Nanobody design against the PqqD peptide chaperone

The target was the pyrroloquinoline quinone biosynthesis peptide chaperone PqqD from Vulcanimicrobiota bacterium, possibly a single domain of it.

Target sequence: MTAPSRPQLGKGVKLRHDRDGGVMLLVPEGALVLNPPAAMALGLVDGKRTLSEIVDAVVERFDVAPDRAADDIGTLLDRLAERGFILPAANEAS

Starting nanobody, numbered sequentially along the chain: QVQLQESGGGLVQAGGSLRLSCAASGSISSGDYMGWYRQAPGKQREFVAISSSGSKYLAGSVKGRFTISRDNAKNTVYLQMNSLEPEDTAVYYCNVEMPEGKYWGQGTQVTVSA

Predicted starting complex, target first:
Amino acid sequence: MTAPSRPQLGKGVKLRHDRDGGVMLLVPEGALVLNPPAAMALGLVDGKRTLSEIVDAVVERFDVAPDRAADDIGTLLDRLAERGFILPAANEAS
Amino acid sequence: QVQLQESGGGLVQAGGSLRLSCAASGSISSGDYMGWYRQAPGKQREFVAISSSGSKYLAGSVKGRFTISRDNAKNTVYLQMNSLEPEDTAVYYCNVEMPEGKYWGQGTQVTVSA
Repeated sequence: MTAPSRPQLGKGVKLRHDRDGGVMLLVPEGALVLNPPAAMALGLVDGKRTLSEIVDAVVERFDVAPDRAADDIGTLLDRLAERGFILPAANEAS
Repeated sequence: QVQLQESGGGLVQAGGSLRLSCAASGSISSGDYMGWYRQAPGKQREFVAISSSGSKYLAGSVKGRFTISRDNAKNTVYLQMNSLEPEDTAVYYCNVEMPEGKYWGQGTQVTVSA
């Protein structure tokens, strides 16, 4: 797990909600289609919440094993951080 | 490239059970997501469940009543629906999510009578 402890979306990265209830992550290279748990998780990426708080919210909203949600969300955030789409908040960059 | 065939829908009384099946043709890895969405008349399509590599996510509205399972050898995903209520009435769509996009079945009707 290399994702920041209080992740925020990178510059030029934002969520887009379509008319059919789908959610995409808009990045400089295009758009990434998200399933509902991933969309919720990324919607909570605000530079203020920890990974644990994001996981807890997803587990509250969805019926999912907590350790599976933690692994899935951590992996998602790690992959996005490697591409510069997820950054640490300024006060946690140390 | 992926074609989906749903089955198992039908009419059932409230409190009853149904099991939906969706067989996929084509190459699907265990890491790709297979799952179910539903659409009631006059409403937007809503998420029900997805499964991938041991992870299972279900909507909170079906918690404790529905379960999802997957047979990777048969490229088939199942939705076990217990304790059905009239509000579960909808067309249920099988869904596969792969890096290149989403694939949808034609849907199977589930009707729950009071």

All structures and binding outcomes here were computed predictions, and none was checked by experiment.

The first candidate put proline in place of Ile50, leucine in place of Gly54, phenylalanine in place of Tyr57 and isoleucine in place of Leu58, all in the binder's CDR2. Ile50 had rested on target Asn35 and Pro37, Gly54 had grazed target Arg68, and Leu58 had paired backbones with target Asp63. Tyr57 had lain against target Pro37, Phe62, Val64 and Asp72, hydrogen bonding to the last. Together the substitutions made predicted binding far weaker. No reliable pose emerged, and no single change could be blamed. The starting design remained the template, the best design so far on which each candidate was built.

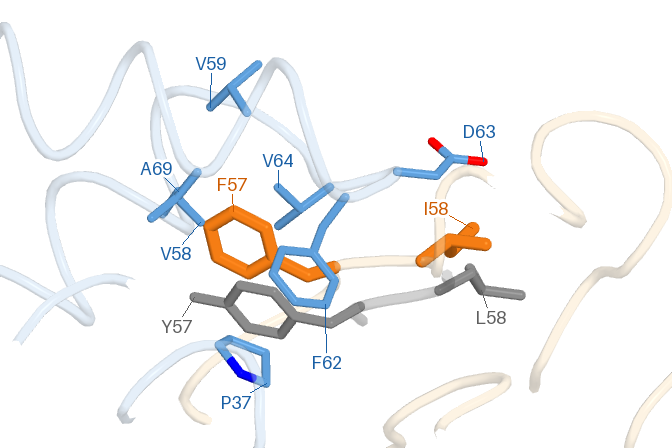
Phe57 and Ile58 laid onto the template's pose near target Pro37, Phe62 and Asp63, with old side chains gray, new ones orange and target residues blue. In every panel, a dashed line is a polar contact in that particular model; a bond that most other predictions lack is treated as absent in the text.

The next candidate had alanine in place of Ile50, which had contacted target Asn35 and Pro37. This variant was dropped, as it was predicted to bind far worse. The complex could not be modelled with confidence, perhaps because a methyl group left empty the space that isoleucine had filled.

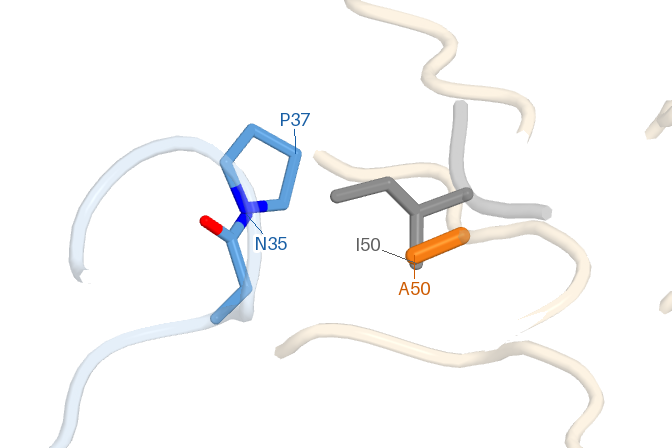
Alanine in place of Ile50, with target Asn35 and Pro37.

Phenylalanine in place of Tyr57 removed only the hydroxyl that had bonded to target Asp72. By prediction, this rendered the binder far less potent than the template. No dependable pose remained. Since the ring was kept, the hydrogen bond was probably an anchor.

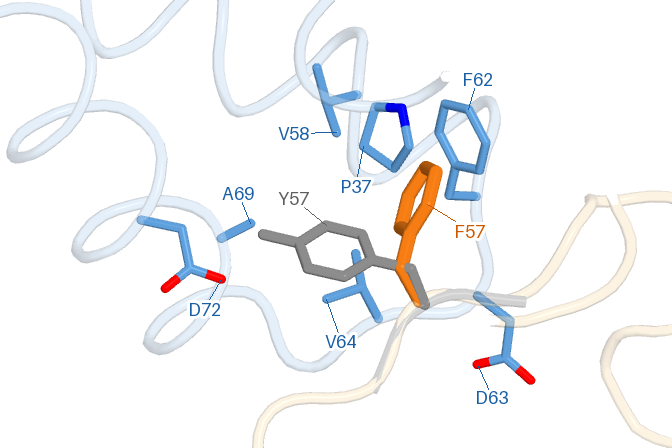
Phe57 laid onto the template's pose near target Pro37, Phe62, Val64 and Asp72.

As for tyrosine in place of Ile50, the neighbour of target Asn35 and Pro37, the binder ended up with far worse modelled binding. Its placement was uncertain. With both alanine and tyrosine faring badly, the site seemed to need a close fit in size.

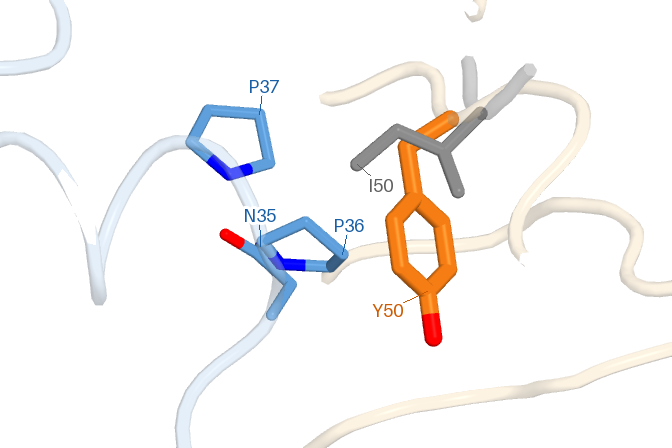
Tyrosine in place of Ile50, with target Asn35, Pro36 and Pro37.

Another candidate combined valine in place of Ile50, glutamate in place of Gly54, histidine in place of Leu58 and, in CDR3, glutamine in place of Glu97. The old residues had met the target at Asn35 and Pro37, at Arg68, at Asp63 and at Asn35, respectively. Once these were made, the predicted interaction was undermined. Val50 had no stable contact, and His58 kept the backbone bond to target Asp63 but lost the packing. Glu54 and Gln97 touched what their predecessors had, so lost packing was a plausible cause.

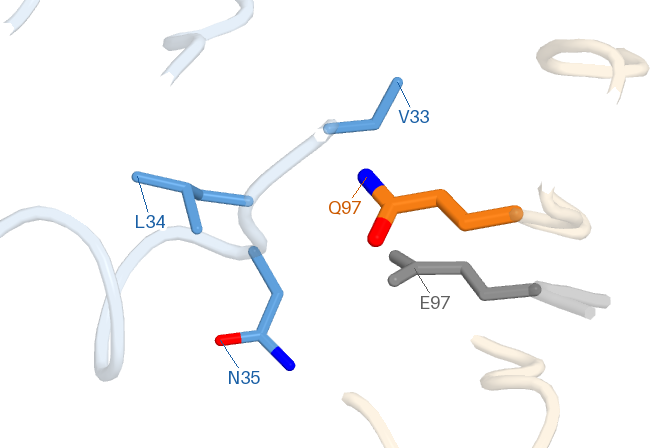
Glutamine in place of Glu97, with target Val33, Leu34 and Asn35.

Glutamate went in place of CDR3 Lys102, which had leaned on target Val33. The substitution made predicted binding stronger, and the candidate became the template. Glu102 only brushed that valine, so the contacts did not explain the gain.

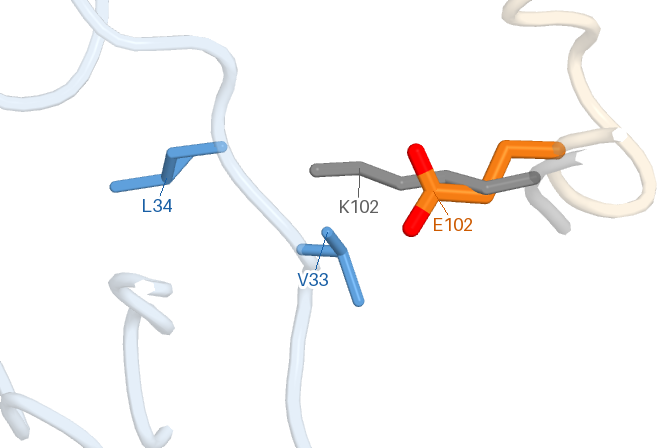
Glutamate in place of Lys102, with target Val33 and Leu34.

Asparagine was tried in place of CDR2 Ser55, a hydrogen-bond partner of target Asp72. The variant was discarded for far worse predicted binding. It had no trustworthy pose, and the larger side chain may not have fitted against the helix carrying Asp72.

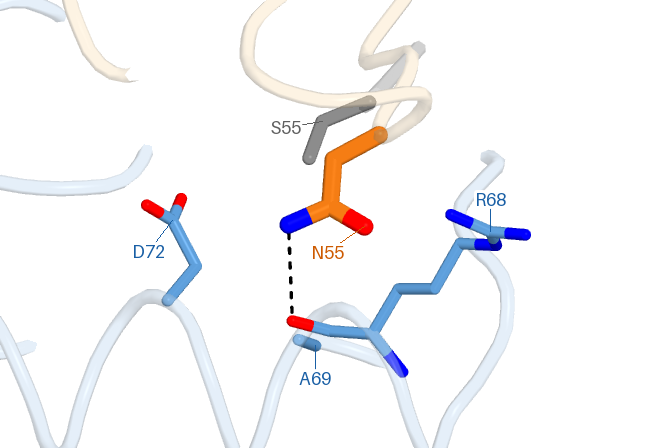
Asparagine in place of Ser55, with target Arg68, Ala69 and Asp72.

The next candidate carried glutamate in place of Lys56, glutamine in place of Glu97 and glutamate in place of Pro99. Lys56 had skimmed target Asp63 and Val64, Glu97 had hydrogen bonded to target Asn35, and Pro99 had made no lasting contact. The set left the binder about as potent as the template in the prediction, and was not kept. Gln97 bonded to the backbone of target Val33 instead, and binder Tyr33 settled on target Asn35. Neither new glutamate gained a partner, so the result looked like an even trade.

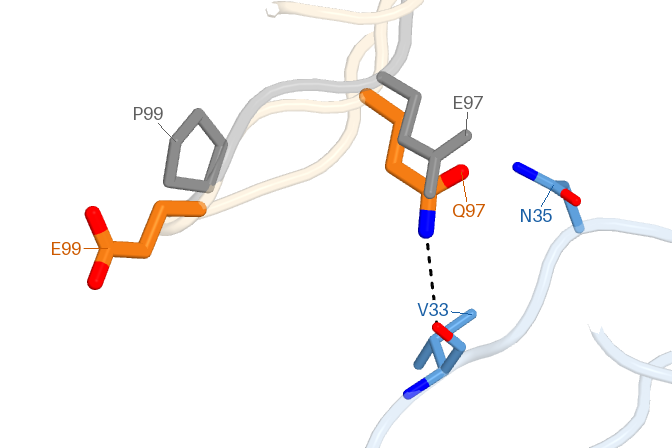
Gln97 and Glu99, with target Val33 and Asn35.

Leucine in place of CDR1 Tyr33 came with aspartate in place of Ser55 and glutamine in place of Glu97. Tyr33 had lightly touched target Asn35 and Asp72, while Ser55 had bonded to Asp72 and Glu97 to Asn35. The binder ended up with far worse predicted binding. No pose was reliable. Repulsion between Asp55 and target Asp72 was one possible cause, though it was not isolated.

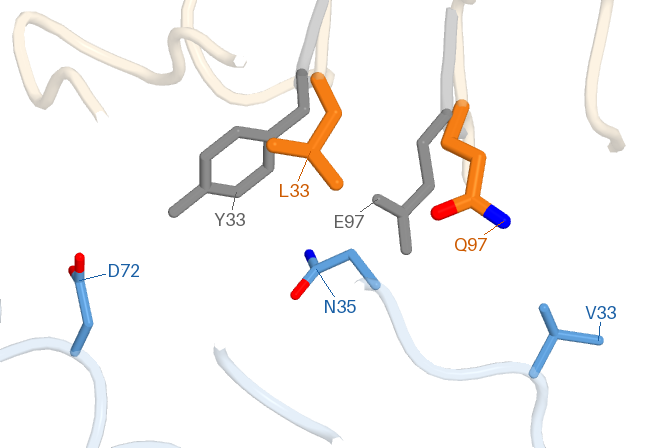
Gln97 and Leu33 laid onto the template's pose near target Val33, Asn35 and Asp72.

A CDR2 candidate had arginine in place of Gly54, glutamate in place of Lys56 and lysine in place of Leu58. Gly54 had been at the edge of target Arg68, Lys56 had skimmed target Asp63 and Val64, and Leu58 had packed and paired backbones with Asp63. Once these were made, the modelled interaction was strengthened, giving a new template. Arg54 formed a salt bridge with target Asp72, lay against Thr75 and bonded through its backbone to Arg68, although it came near the like-charged Arg79. Lys58 kept the leucine's contacts and added a salt bridge to target Asp63, while Glu56 stayed peripheral. Binder Ser55 traded its hydrogen bond for packing. Pairing positive side chains with the target's aspartates probably helped, but the credit belonged to the set.

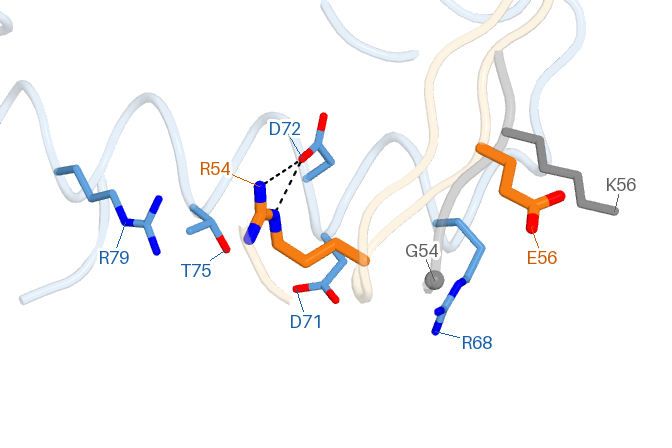
Arg54 and Glu56, with target Arg68, Asp71, Asp72, Thr75 and Arg79.

Lysine then went in place of Arg54, the salt-bridge partner of target Asp72. This made predicted binding weaker, and arginine stayed. Lys54 hardly reached target Arg68 or Asp72, and binder Tyr33 and Ser55 lost packing, though Ser55 regained its hydrogen bond. Charge alone seemed insufficient without arginine's reach and broad guanidinium group.

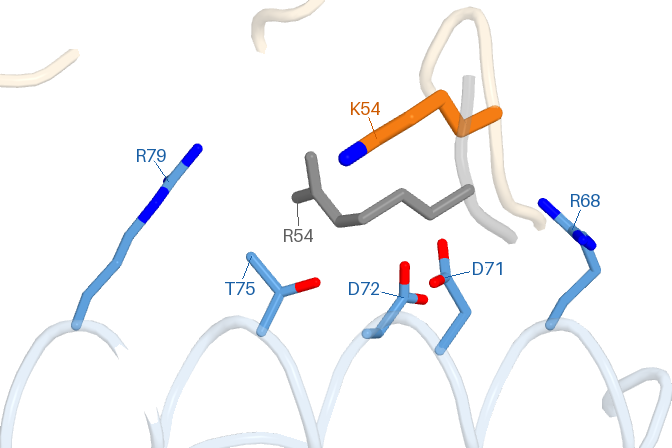
Lysine in place of Arg54, with target Arg68, Asp72 and Thr75.

Arginine in place of Tyr33 was combined with alanine in place of Ser53 and phenylalanine in place of Tyr57. Both tyrosines had hydrogen bonded to target Asp72, and Ser53 had grazed target Arg68. The variant was dropped, with far worse binding expected. It could not be placed confidently. Phe57 had done similar damage alone, so little could be learned about the other two.

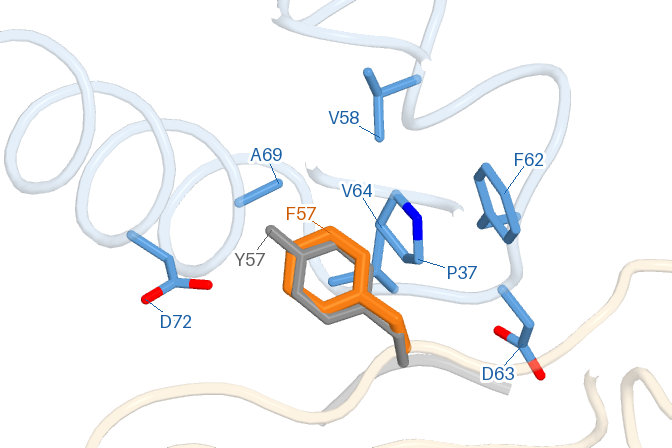
Phenylalanine in place of Tyr57, with target Pro37, Phe62, Val64 and Asp72.

The following candidate put arginine in place of Ser53, proline in place of Arg54 and lysine in place of Glu102. Ser53 and Glu102 had lightly touched target Arg68 and Val33, respectively, and Arg54 had bridged to target Asp72. These rendered the binder far less potent than the template, by prediction. No credible pose was found. The set removed a salt bridge and reversed an earlier gain, and proline may also have distorted the loop.

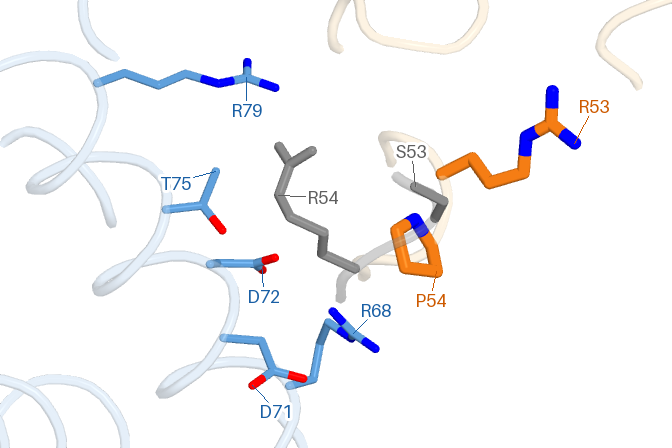
Arg53 and Pro54, with target Arg68, Asp72 and Arg79.

Tryptophan in place of Tyr33 came with three CDR3 substitutions: asparagine in place of Glu97, glutamate in place of Pro99 and arginine in place of Gly101. Tyr33 had packed and bonded with target Asp72, Glu97 had done the same with target Asn35, and the other two had lacked steady contacts. The binder ended up with better predicted binding and became the template. Asn97 and Glu99 both hydrogen bonded to the backbone of target Val33, and Glu99 also lay on Leu32 and formed a salt bridge with Arg79. Trp33 rested on target Asp72, while Arg101 found no partner. Binder Arg54 lost its hold on Asp72, and Ser55 bonded there again. The new grip on the target's strand may have driven the gain, but Glu99 had made no such contacts in its earlier combination and seemed to depend on the accompanying changes.

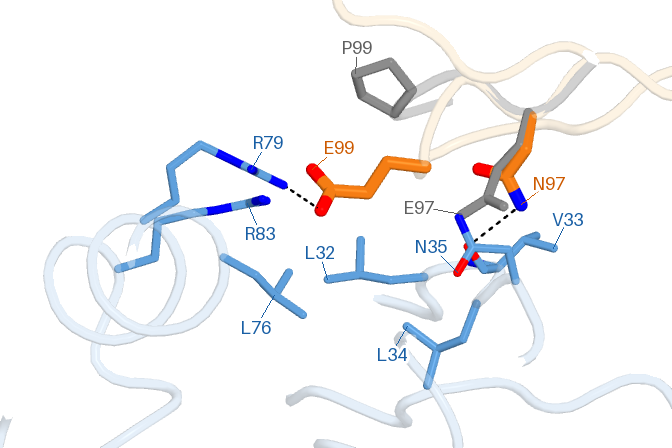
Glu99 and Asn97, with the old binder laid onto the new pose near target Leu32, Val33, Asn35 and Arg79.

Glutamate was tried in place of Trp33, which had rested on target Asp72. Once this was made, the predicted interaction was severely undermined. Glu33 turned to hydrogen bond with target Asn35, and binder Glu99 lost its salt bridge to target Arg79. The new bond apparently could not replace the ring's packing, and an acid near Asp72 may have added repulsion.

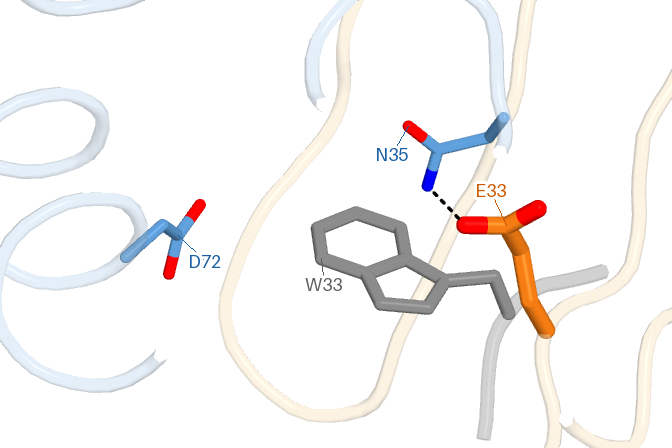
Glutamate in place of Trp33, with target Asn35 and Asp72.

Asparagine in place of Trp33 put a small, neutral group where the ring had met target Asp72. It made predicted binding far weaker. Asn33 only grazed target Asn35, suggesting that lost bulk mattered even without a negative charge.

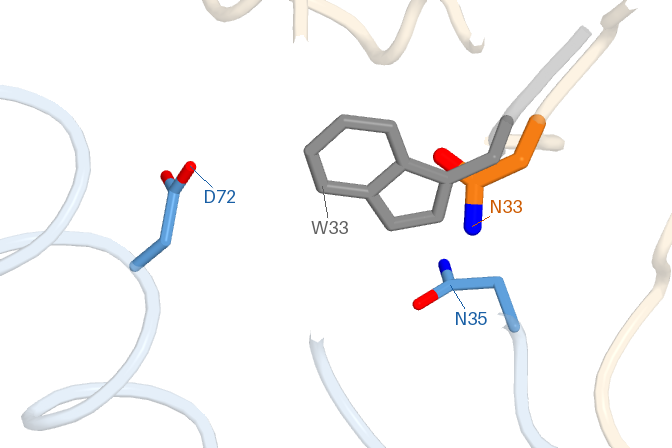
Asparagine in place of Trp33, with target Asn35 and Asp72.

Histidine in place of Trp33 offered a smaller ring at the same contact with target Asp72. The variant was dropped for worse predicted binding, though the loss was milder than with glutamate or asparagine. His33 merely brushed target Asn35, and binder Tyr57 lost contact with target Phe62. A small ring appeared to substitute only partly for a large one.

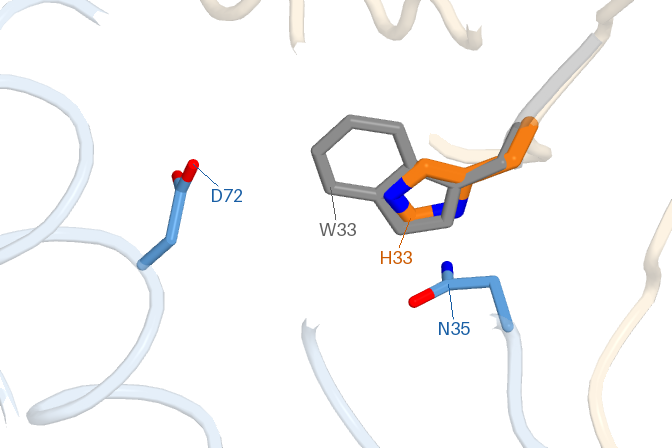
Histidine in place of Trp33, with target Asn35 and Asp72.

The best design carried Trp33, Arg54, Glu56, Lys58, Asn97, Glu99, Arg101 and Glu102. It was predicted to bind far better than the start, with a confidently modelled interface in which Arg54 bridged to target Asp71 and Glu102 packed against target Val33.

Final sequence: QVQLQESGGGLVQAGGSLRLSCAASGSISSGDWMGWYRQAPGKQREFVAISSSRSEYKAGSVKGRFTISRDNAKNTVYLQMNSLEPEDTAVYYCNVNMEEREYWGQGTQVTVSA

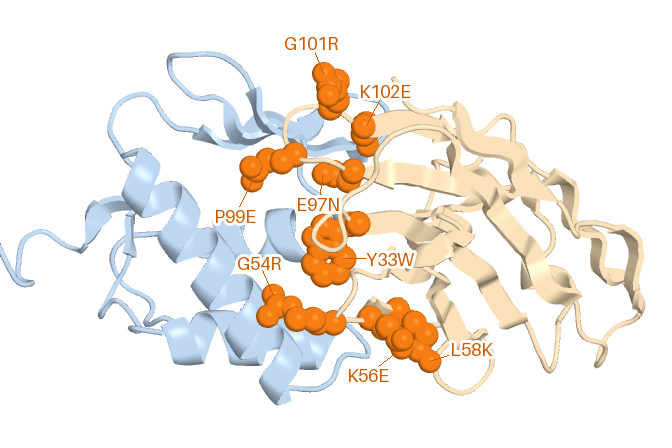
The whole final complex, with the target pale blue, the binder pale orange and side chains that differ from the start as orange spheres.

Overall, the predictions favored a binder that surrounded target Asp72 with the hydroxyl of Tyr57, a small Ser55 and a large aromatic ring at position 33. The target patch of Asn35, Pro36, Pro37 and Phe62 suited Ile50, the Tyr57 ring and the framework residues Tyr37 and Phe47, which stayed unchanged throughout. Arginine was preferred to lysine at position 54, near target Asp71 and Asp72, and glutamate to lysine at 102. Lys58 against target Asp63, and Asn97 and Glu99 along the target's Leu32 and Val33 strand, were favored only as parts of combinations. The predictions argued against removing the Tyr57 hydroxyl, resizing Ile50, enlarging Ser55 or placing a small or acidic side chain at position 33.